Target, a protein-tyrosine-phosphatase from Burkholderiales: MTSILTLCLGNICRSPLAQVVLARQLLGHSVSSAGLSAMVGYGADPLSIEVAQAHGLDLRGHRAQQVTLPLCQQADLILVMEETQRPWLEQRFPIVRGKVFRIGHYGGFDVEDPYGKSFEEFERAYAAIVQGAADWVERIHKL

Starting antibody Fv, numbered sequentially along each chain: VH: QVQLVQSGAEVKKPGASVKVSCKAFGYTLDDHILHWVRQAPGQGLEWVGWITVDDGTANYAQKFQGRVTMTRDTSISTAYMELSRLRSDDTAVYYCARLHSDARTAKIWGQGTMVTVSS VL: DIQMTQSPSSVSASVGDRVTIACRASESVFRYQNWYQQRPGKAPQLLIYASSNRASGVPSRFSGSGSGTDFTLTINSLQPEDFATYYCQQLFGGTRTFGGGTKLEIK

This is the structural model for those sequences.
Amino acid sequence: MTSILTLCLGNICRSPLAQVVLARQLLGHSVSSAGLSAMVGYGADPLSIEVAQAHGLDLRGHRAQQVTLPLCQQADLILVMEETQRPWLEQRFPIVRGKVFRIGHYGGFDVEDPYGKSFEEFERAYAAIVQGAADWVERIHKL
Amino acid sequence: QVQLVQSGAEVKKPGASVKVSCKAFGYTLDDHILHWVRQAPGQGLEWVGWITVDDGTANYAQKFQGRVTMTRDTSISTAYMELSRLRSDDTAVYYCARLHSDARTAKIWGQGTMVTVSS
Amino acid sequence: DIQMTQSPSSVSASVGDRVTIACRASESVFRYQNWYQQRPGKAPQLLIYASSNRASGVPSRFSGSGSGTDFTLTINSLQPEDFATYYCQQLFGGTRTFGGGTKLEIK
């Protein structure tokens, strides 16, 4: 059993999508999400809810939360959306060094922040998240 | 369809406390956060804090930390802001508001509650 | 808390003019920034969200731009109803601070 924490900046657009995409494929594993500077108490972005719903995923229960030391300690793997987010997290919680990776690690890509952009940008973020998640699911199953 | 109705004007002395209520009408739960914003006469907007209506989690502006408490009673769809140890520079109109980051959600402001602090 | 600094504090302009209002955040707020319009005696109304998106019903003469720390509201071809005070706001993280406001006066 692997405990996974997905992180983005606000925890309203990308990391909630990544959480539900991974959870669907990782039965018997724990997947949670948080934000580096979260919009605490807000639900997922309406366009994230819409793109998730278009793919049979439900984000309507999501509430944004701030990343904390306990959340980081509980996680075996921490997946960020952009390469620059890793050093931000490691500076704040040095204990996470070695378990923080970009969700696009194996494909060498960032998932750009779609906040305030069109539905097409949210679809692109979703597609990137699905690709990164598939790569990680494959590696997690080999552990 | 959502309306926010606030309690009436208050006149208080320095050192007292005031508790302003904000009653919500409507059944929409697409925004779970209620903000409190004040505006002193002739001055700009000042964010006081927010509260999540469903679980009561609150976050306050640093300036008000230790003097403000936000609560709610979901059985009557009412939120409260209490400000203690009042000073004359707390004189302002206090608004509750449903503020959202996205154009598709209605922006709803209460009518405002004038709080006057004078000796 | 993140501080939002607006300039100018007031501006006088004529109908038809182009007006630009600036807002600077004390640290990066990325694109988590709004503009509000407040007409005298009225509650503020959302004008621009996410730095550059017009809220529903906002005329195309209003535009917003910027990211990070520097943000701009532009009104092209000023109309009499644009006589109001304009506020920027950040929504980054757990706080929601406003700028000091810019009062737009019609000559």

All structures and binding changes described here come from computer prediction, and none has been measured in a laboratory.

## Mutant 1

The starting antibody has no reliably placed pose, so its contacts are unknown. What does light G93->L do in CDR-L3?

Result: Predicted affinity is lower, and the starting design remains the incumbent. The pose is still uncertain, so no contact explains the drop.

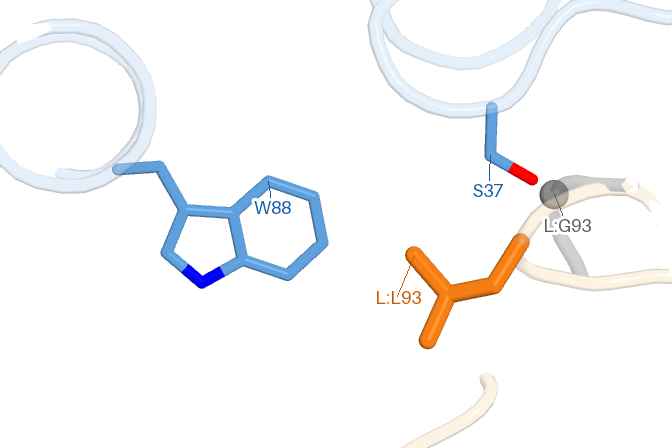
Light G93->L near target S37 and W88, with the old binder laid onto the new pose; the old side chain is gray, the new one orange and target residues blue. Only one of the repeated predictions is pictured each time, with dashes for its possible hydrogen bonds; a bond that most other predictions lack is treated as absent in the text.

## Mutant 2

Heavy H32 and light Y32 each sit in their chain's first CDR, with no assignable contacts. How does heavy H32->Y + light Y32->F fare?

Result: The calculation disfavors the pair. No trustworthy pose emerges, and neither substitution can be blamed alone.

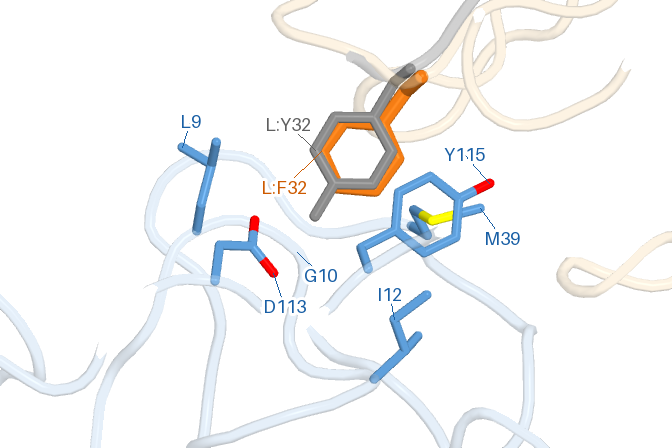
Light Y32->F among target L9, G10, I12, M39, D113 and Y115.

## Mutant 3

The partners of light A50, in CDR-L2, are also unknown. What comes of light Y32->F + light A50->E?

Result: This mutant is expected to be a weaker binder than the start. Its placement is too uncertain to suggest why.

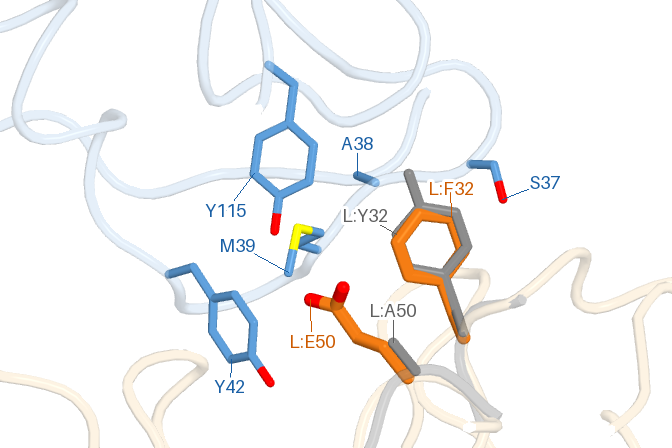
Light Y32->F + light A50->E near target S37, A38, M39, Y42 and Y115, with the old binder laid onto the new pose.

## Mutant 4

Light F30 lies in CDR-L1, likewise without known partners. What is the effect of light F30->H?

Result: Predicted affinity is higher, and this mutant becomes the incumbent. It has a credible pose, with light H30 resting against target L9. A smaller ring capable of hydrogen bonding may suit this spot better than a purely hydrophobic one.

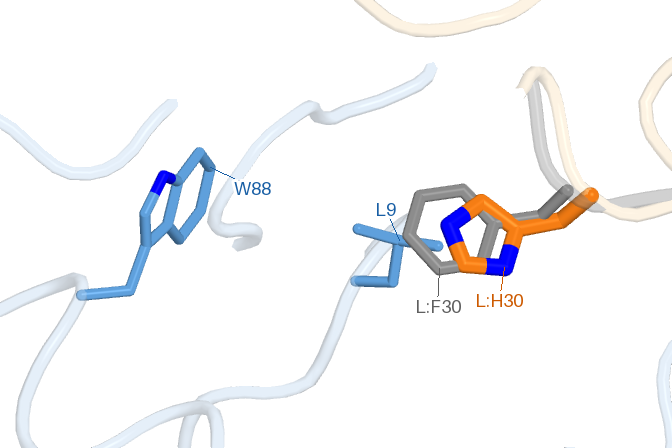
Light F30->H beside target L9 and W88.

## Mutant 5

Heavy H32 grazes target R63, while light Y32 lies against target L9, M39 and Y115 and hydrogen-bonds to target D113. What follows from heavy H32->Q + light Y32->M?

Result: The pair is far inferior by the score and is dropped. The pose becomes uncertain again. Losing a well-surrounded aromatic ring at light 32 is a plausible cause, though the heavy substitution may contribute.

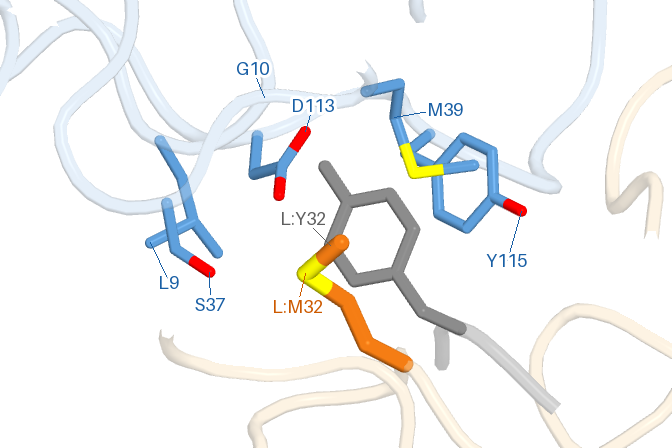
Light Y32->M among target L9, G10, S37, M39, D113 and Y115.

## Mutant 6

Heavy H100, in CDR-H3, makes no consistent contact with the target. Does heavy H100->G matter?

Result: It is predicted to boost binding and is kept. The glycine only brushes target Y42, and light R31 loses a hydrogen bond to the backbone of target Y115, so contacts do not explain the gain. Removing the side chain may give the loop room or flexibility to settle.

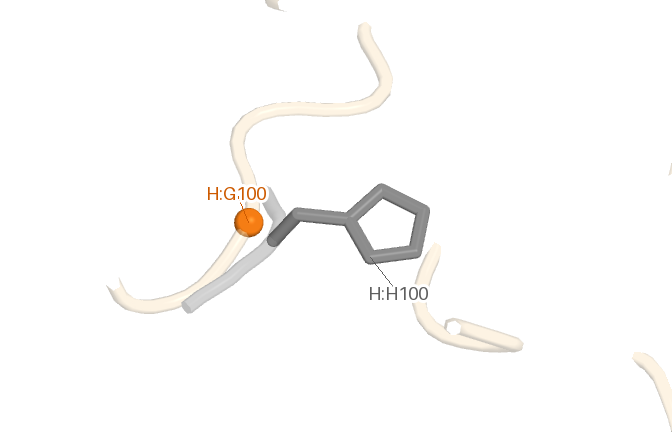
Heavy H100->G, with no target residue near enough to draw.

## Mutant 7

Heavy D31, in CDR-H1, has no stable target partner, and heavy R104, in CDR-H3, leans on target L47. How does heavy D31->W + heavy R104->K compare with the incumbent?

Result: The calculation favors it, and both substitutions carry forward. Neither new residue holds a steady contact. Elsewhere, heavy R98 gains a backbone hydrogen bond to target Y42, heavy S101 moves from target Y42 to Y115, and light R31 regains its bond to target Y115. The salt bridge from heavy D54 to target R63 and the hydrogen bond from light R96 to target Y42 disappear. The benefit seems indirect and cannot be assigned to either substitution.

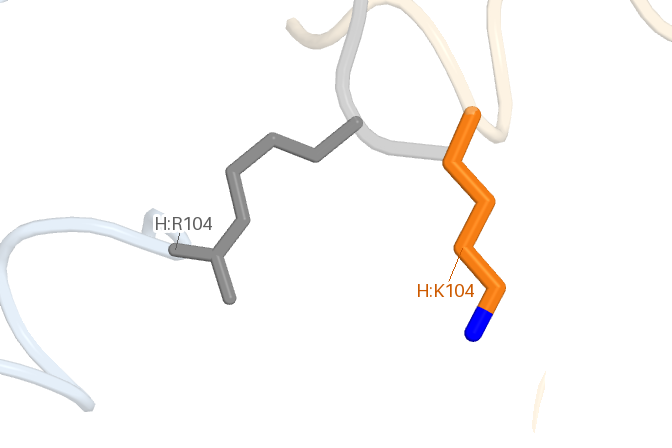
Heavy R104->K, with the old binder laid onto the new pose and no target residue near enough to draw.

## Mutant 8

Heavy I33, in CDR-H1, touches target Y42, and light F92, in CDR-L3, sits against target L9 and S37. What happens with heavy I33->L + light F92->V?

Result: Expected to be a stronger binder, this mutant takes over as the incumbent. The pose shifts: heavy L33 covers target G41 and Y42, while light V92 just reaches target S37 and A38. Light H30 gains a hydrogen bond to target S37, heavy D54 recovers its salt bridge, and heavy S101 returns from target Y115 to Y42. Heavy R98 loses its bond to target Y42, and light R96 leaves target M39. The reshaped hydrophobic pair may let the antibody seat better, but their separate effects are unknown.

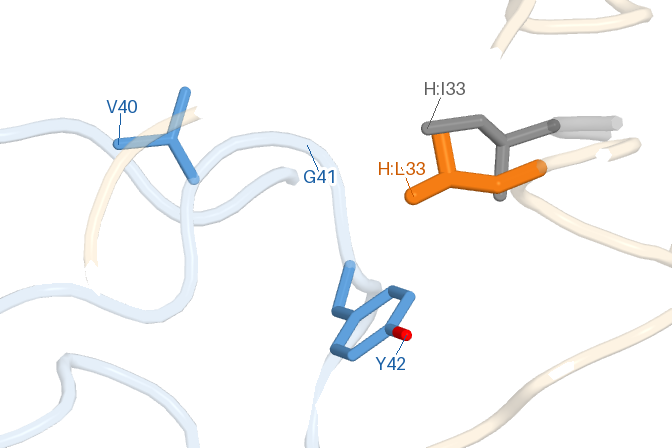
Heavy I33->L near target V40, G41 and Y42, with the old binder laid onto the new pose.

## Mutant 9

Light N53, in CDR-L2, hydrogen-bonds to the backbone of target G116. What does light N53->V bring?

Result: Valine is superior by the score and is retained. It nestles against target G116. Glycine leaves its backbone accessible, and a compact nonpolar contact there may be worth more than a hydrogen bond that competes with water.

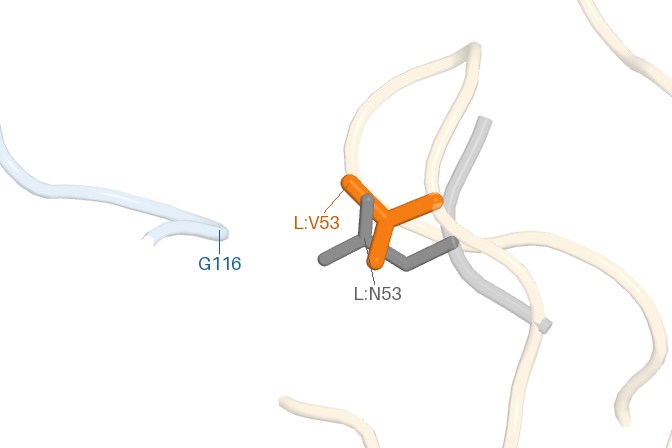
Light N53->V beside target G116.

## Mutant 10

Heavy W31 now makes a backbone hydrogen bond to target R63. Light Y32 contacts target L9, G10, M39 and Y115 and hydrogen-bonds to the G10 backbone. Where does heavy W31->D + light Y32->F lead?

Result: Predicted affinity is about the same, and the incumbent stays. Light F32 keeps the ring's packing, but both hydrogen bonds vanish, as does a contact between heavy K104 and target L47. This suggests that the ring matters more than its hydroxyl and that heavy W31 is dispensable, although the substitutions could offset each other.

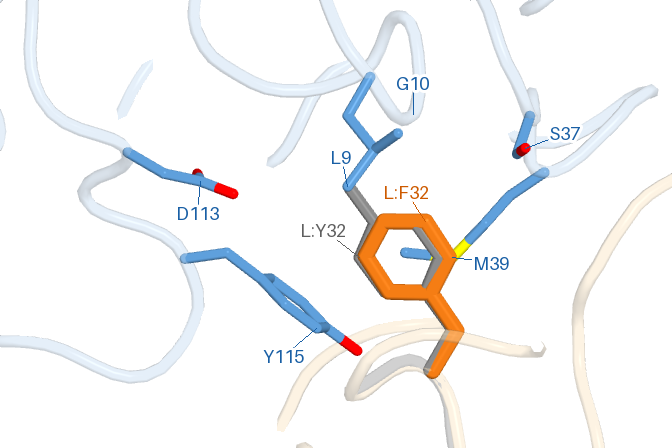
Light Y32->F among target L9, G10, S37, M39, D113 and Y115.

## Mutant 11

Heavy S101, in CDR-H3, touches target Y42 and makes a backbone hydrogen bond to target Y115. How does heavy S101->P perform?

Result: It is predicted to diminish binding. Proline keeps those interactions and adds packing against target I12, M39 and Y115, and heavy R98 and light R31 also gain contacts. However, heavy W50 leaves target V40 and G41, and heavy K104 leaves target L47. A stiffer loop may improve the local fit at the expense of its neighbours.

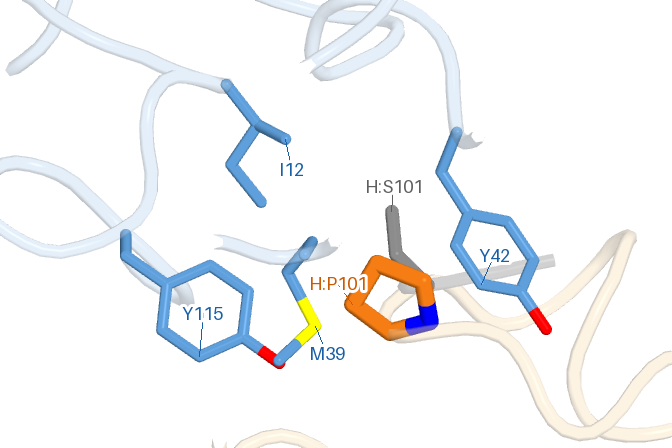
Heavy S101->P among target I12, M39, Y42 and Y115.

## Mutant 12

Light V53 rests on target G116. What difference does light V53->I make?

Result: Predicted affinity is lower, so valine stays. Isoleucine, though larger, only skims target G116. Fit here probably depends on shape as well as hydrophobicity.

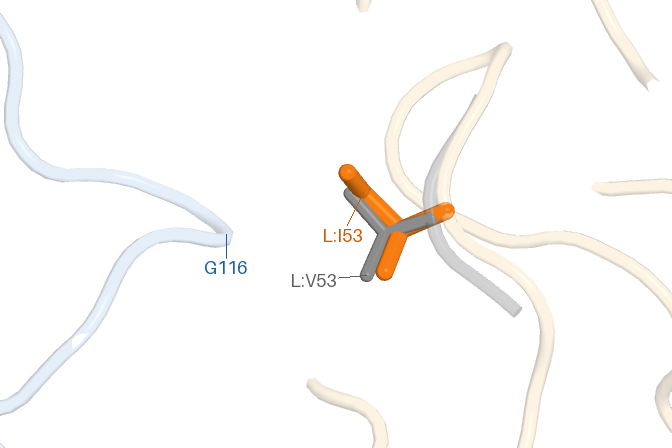
Light V53->I beside target G116.

## Mutant 13

Light R96, in CDR-L3, hydrogen-bonds to the backbone of target V40 and lies against target Y42. What comes of light R96->V?

Result: The calculation disfavors it. Valine makes no lasting target contact. Heavy L99 and light L91 lose their hold on target Y42, and light Y49 leaves target G116, although heavy K104 picks up target P46. Arginine's reach and hydrogen bonding probably help anchor the surrounding interface.

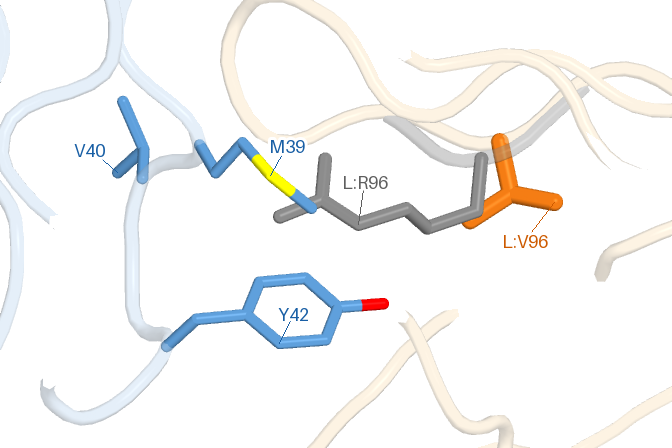
Light R96->V near target M39, V40 and Y42.

## Mutant 14

Light L91, also in CDR-L3, fits against target M39 and Y42. How does light L91->F fare?

Result: This mutant is expected to be a much weaker binder. The ring keeps target M39 but trades Y42 for Y115. Light H30 loses target S37, and heavy W50 loses target G41. Light G93 and R31 gain hydrogen bonds to the target backbone, but R31 also approaches the like charge of target K117. The bulkier ring probably pushes the interface out of register.

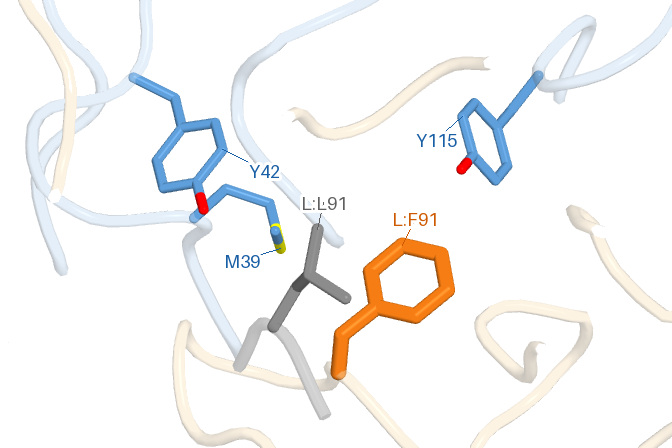
Light L91->F among target M39, Y42 and Y115.

## Mutant 15

Heavy G100 makes only glancing contact with target Y42. What does heavy G100->L do?

Result: Leucine is inferior by the score, and glycine stays. It finds no steady partner, while light Y49 leaves target G116 and light H30 gains target W88. Since histidine also trails glycine, this position likely needs smallness or backbone freedom.

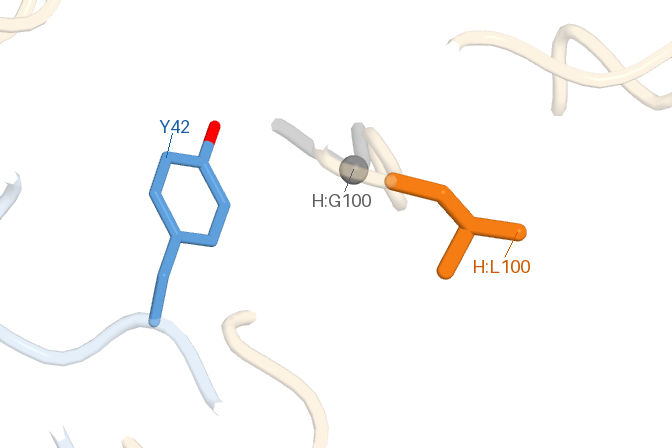
Heavy G100->L near target Y42.

## The final design

The best design is mutant 9, with a confidently modelled interface and far higher predicted affinity than the start. It carries heavy D31->W + I33->L + H100->G + R104->K and light F30->H + N53->V + F92->V.

Final sequence: VH: QVQLVQSGAEVKKPGASVKVSCKAFGYTLDWHLLHWVRQAPGQGLEWVGWITVDDGTANYAQKFQGRVTMTRDTSISTAYMELSRLRSDDTAVYYCARLGSDAKTAKIWGQGTMVTVSS VL: DIQMTQSPSSVSASVGDRVTIACRASESVHRYQNWYQQRPGKAPQLLIYASSVRASGVPSRFSGSGSGTDFTLTINSLQPEDFATYYCQQLVGGTRTFGGGTKLEIK

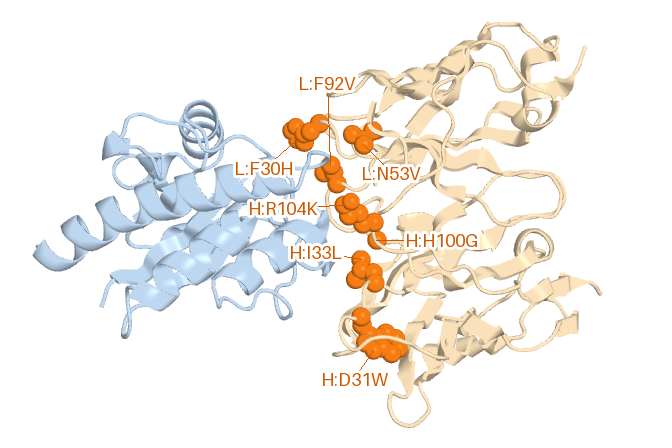
The final complex, with the target pale blue, the binder pale orange and side chains that differ from the start as orange spheres.

## What this target wants

The predictions favor a binder that grips the target's S37 to Y42 stretch and its Y115 and G116 loop. Target Y42 is surrounded by heavy L33, H35, L99 and S101 and light L91 and R96. Heavy W50 covers target V40 and G41, light G93 pairs with the backbone of target A38 and V40, and light Y32, Y49 and A50 meet target Y115. Heavy D54 adds a salt bridge to target R63.

On the light chain, the calculations prefer histidine at 30, compact valine at 53, leucine at 91, long, hydrogen-bonding arginine at 96 and probably an aromatic ring at 32. On the heavy chain, they prefer glycine at 100 and serine at 101. They disfavor added bulk at light 53, 91 and 93 or heavy 100, valine at light 96 and proline at heavy 101. New local contacts appear to be a poor trade when they dislodge established ones.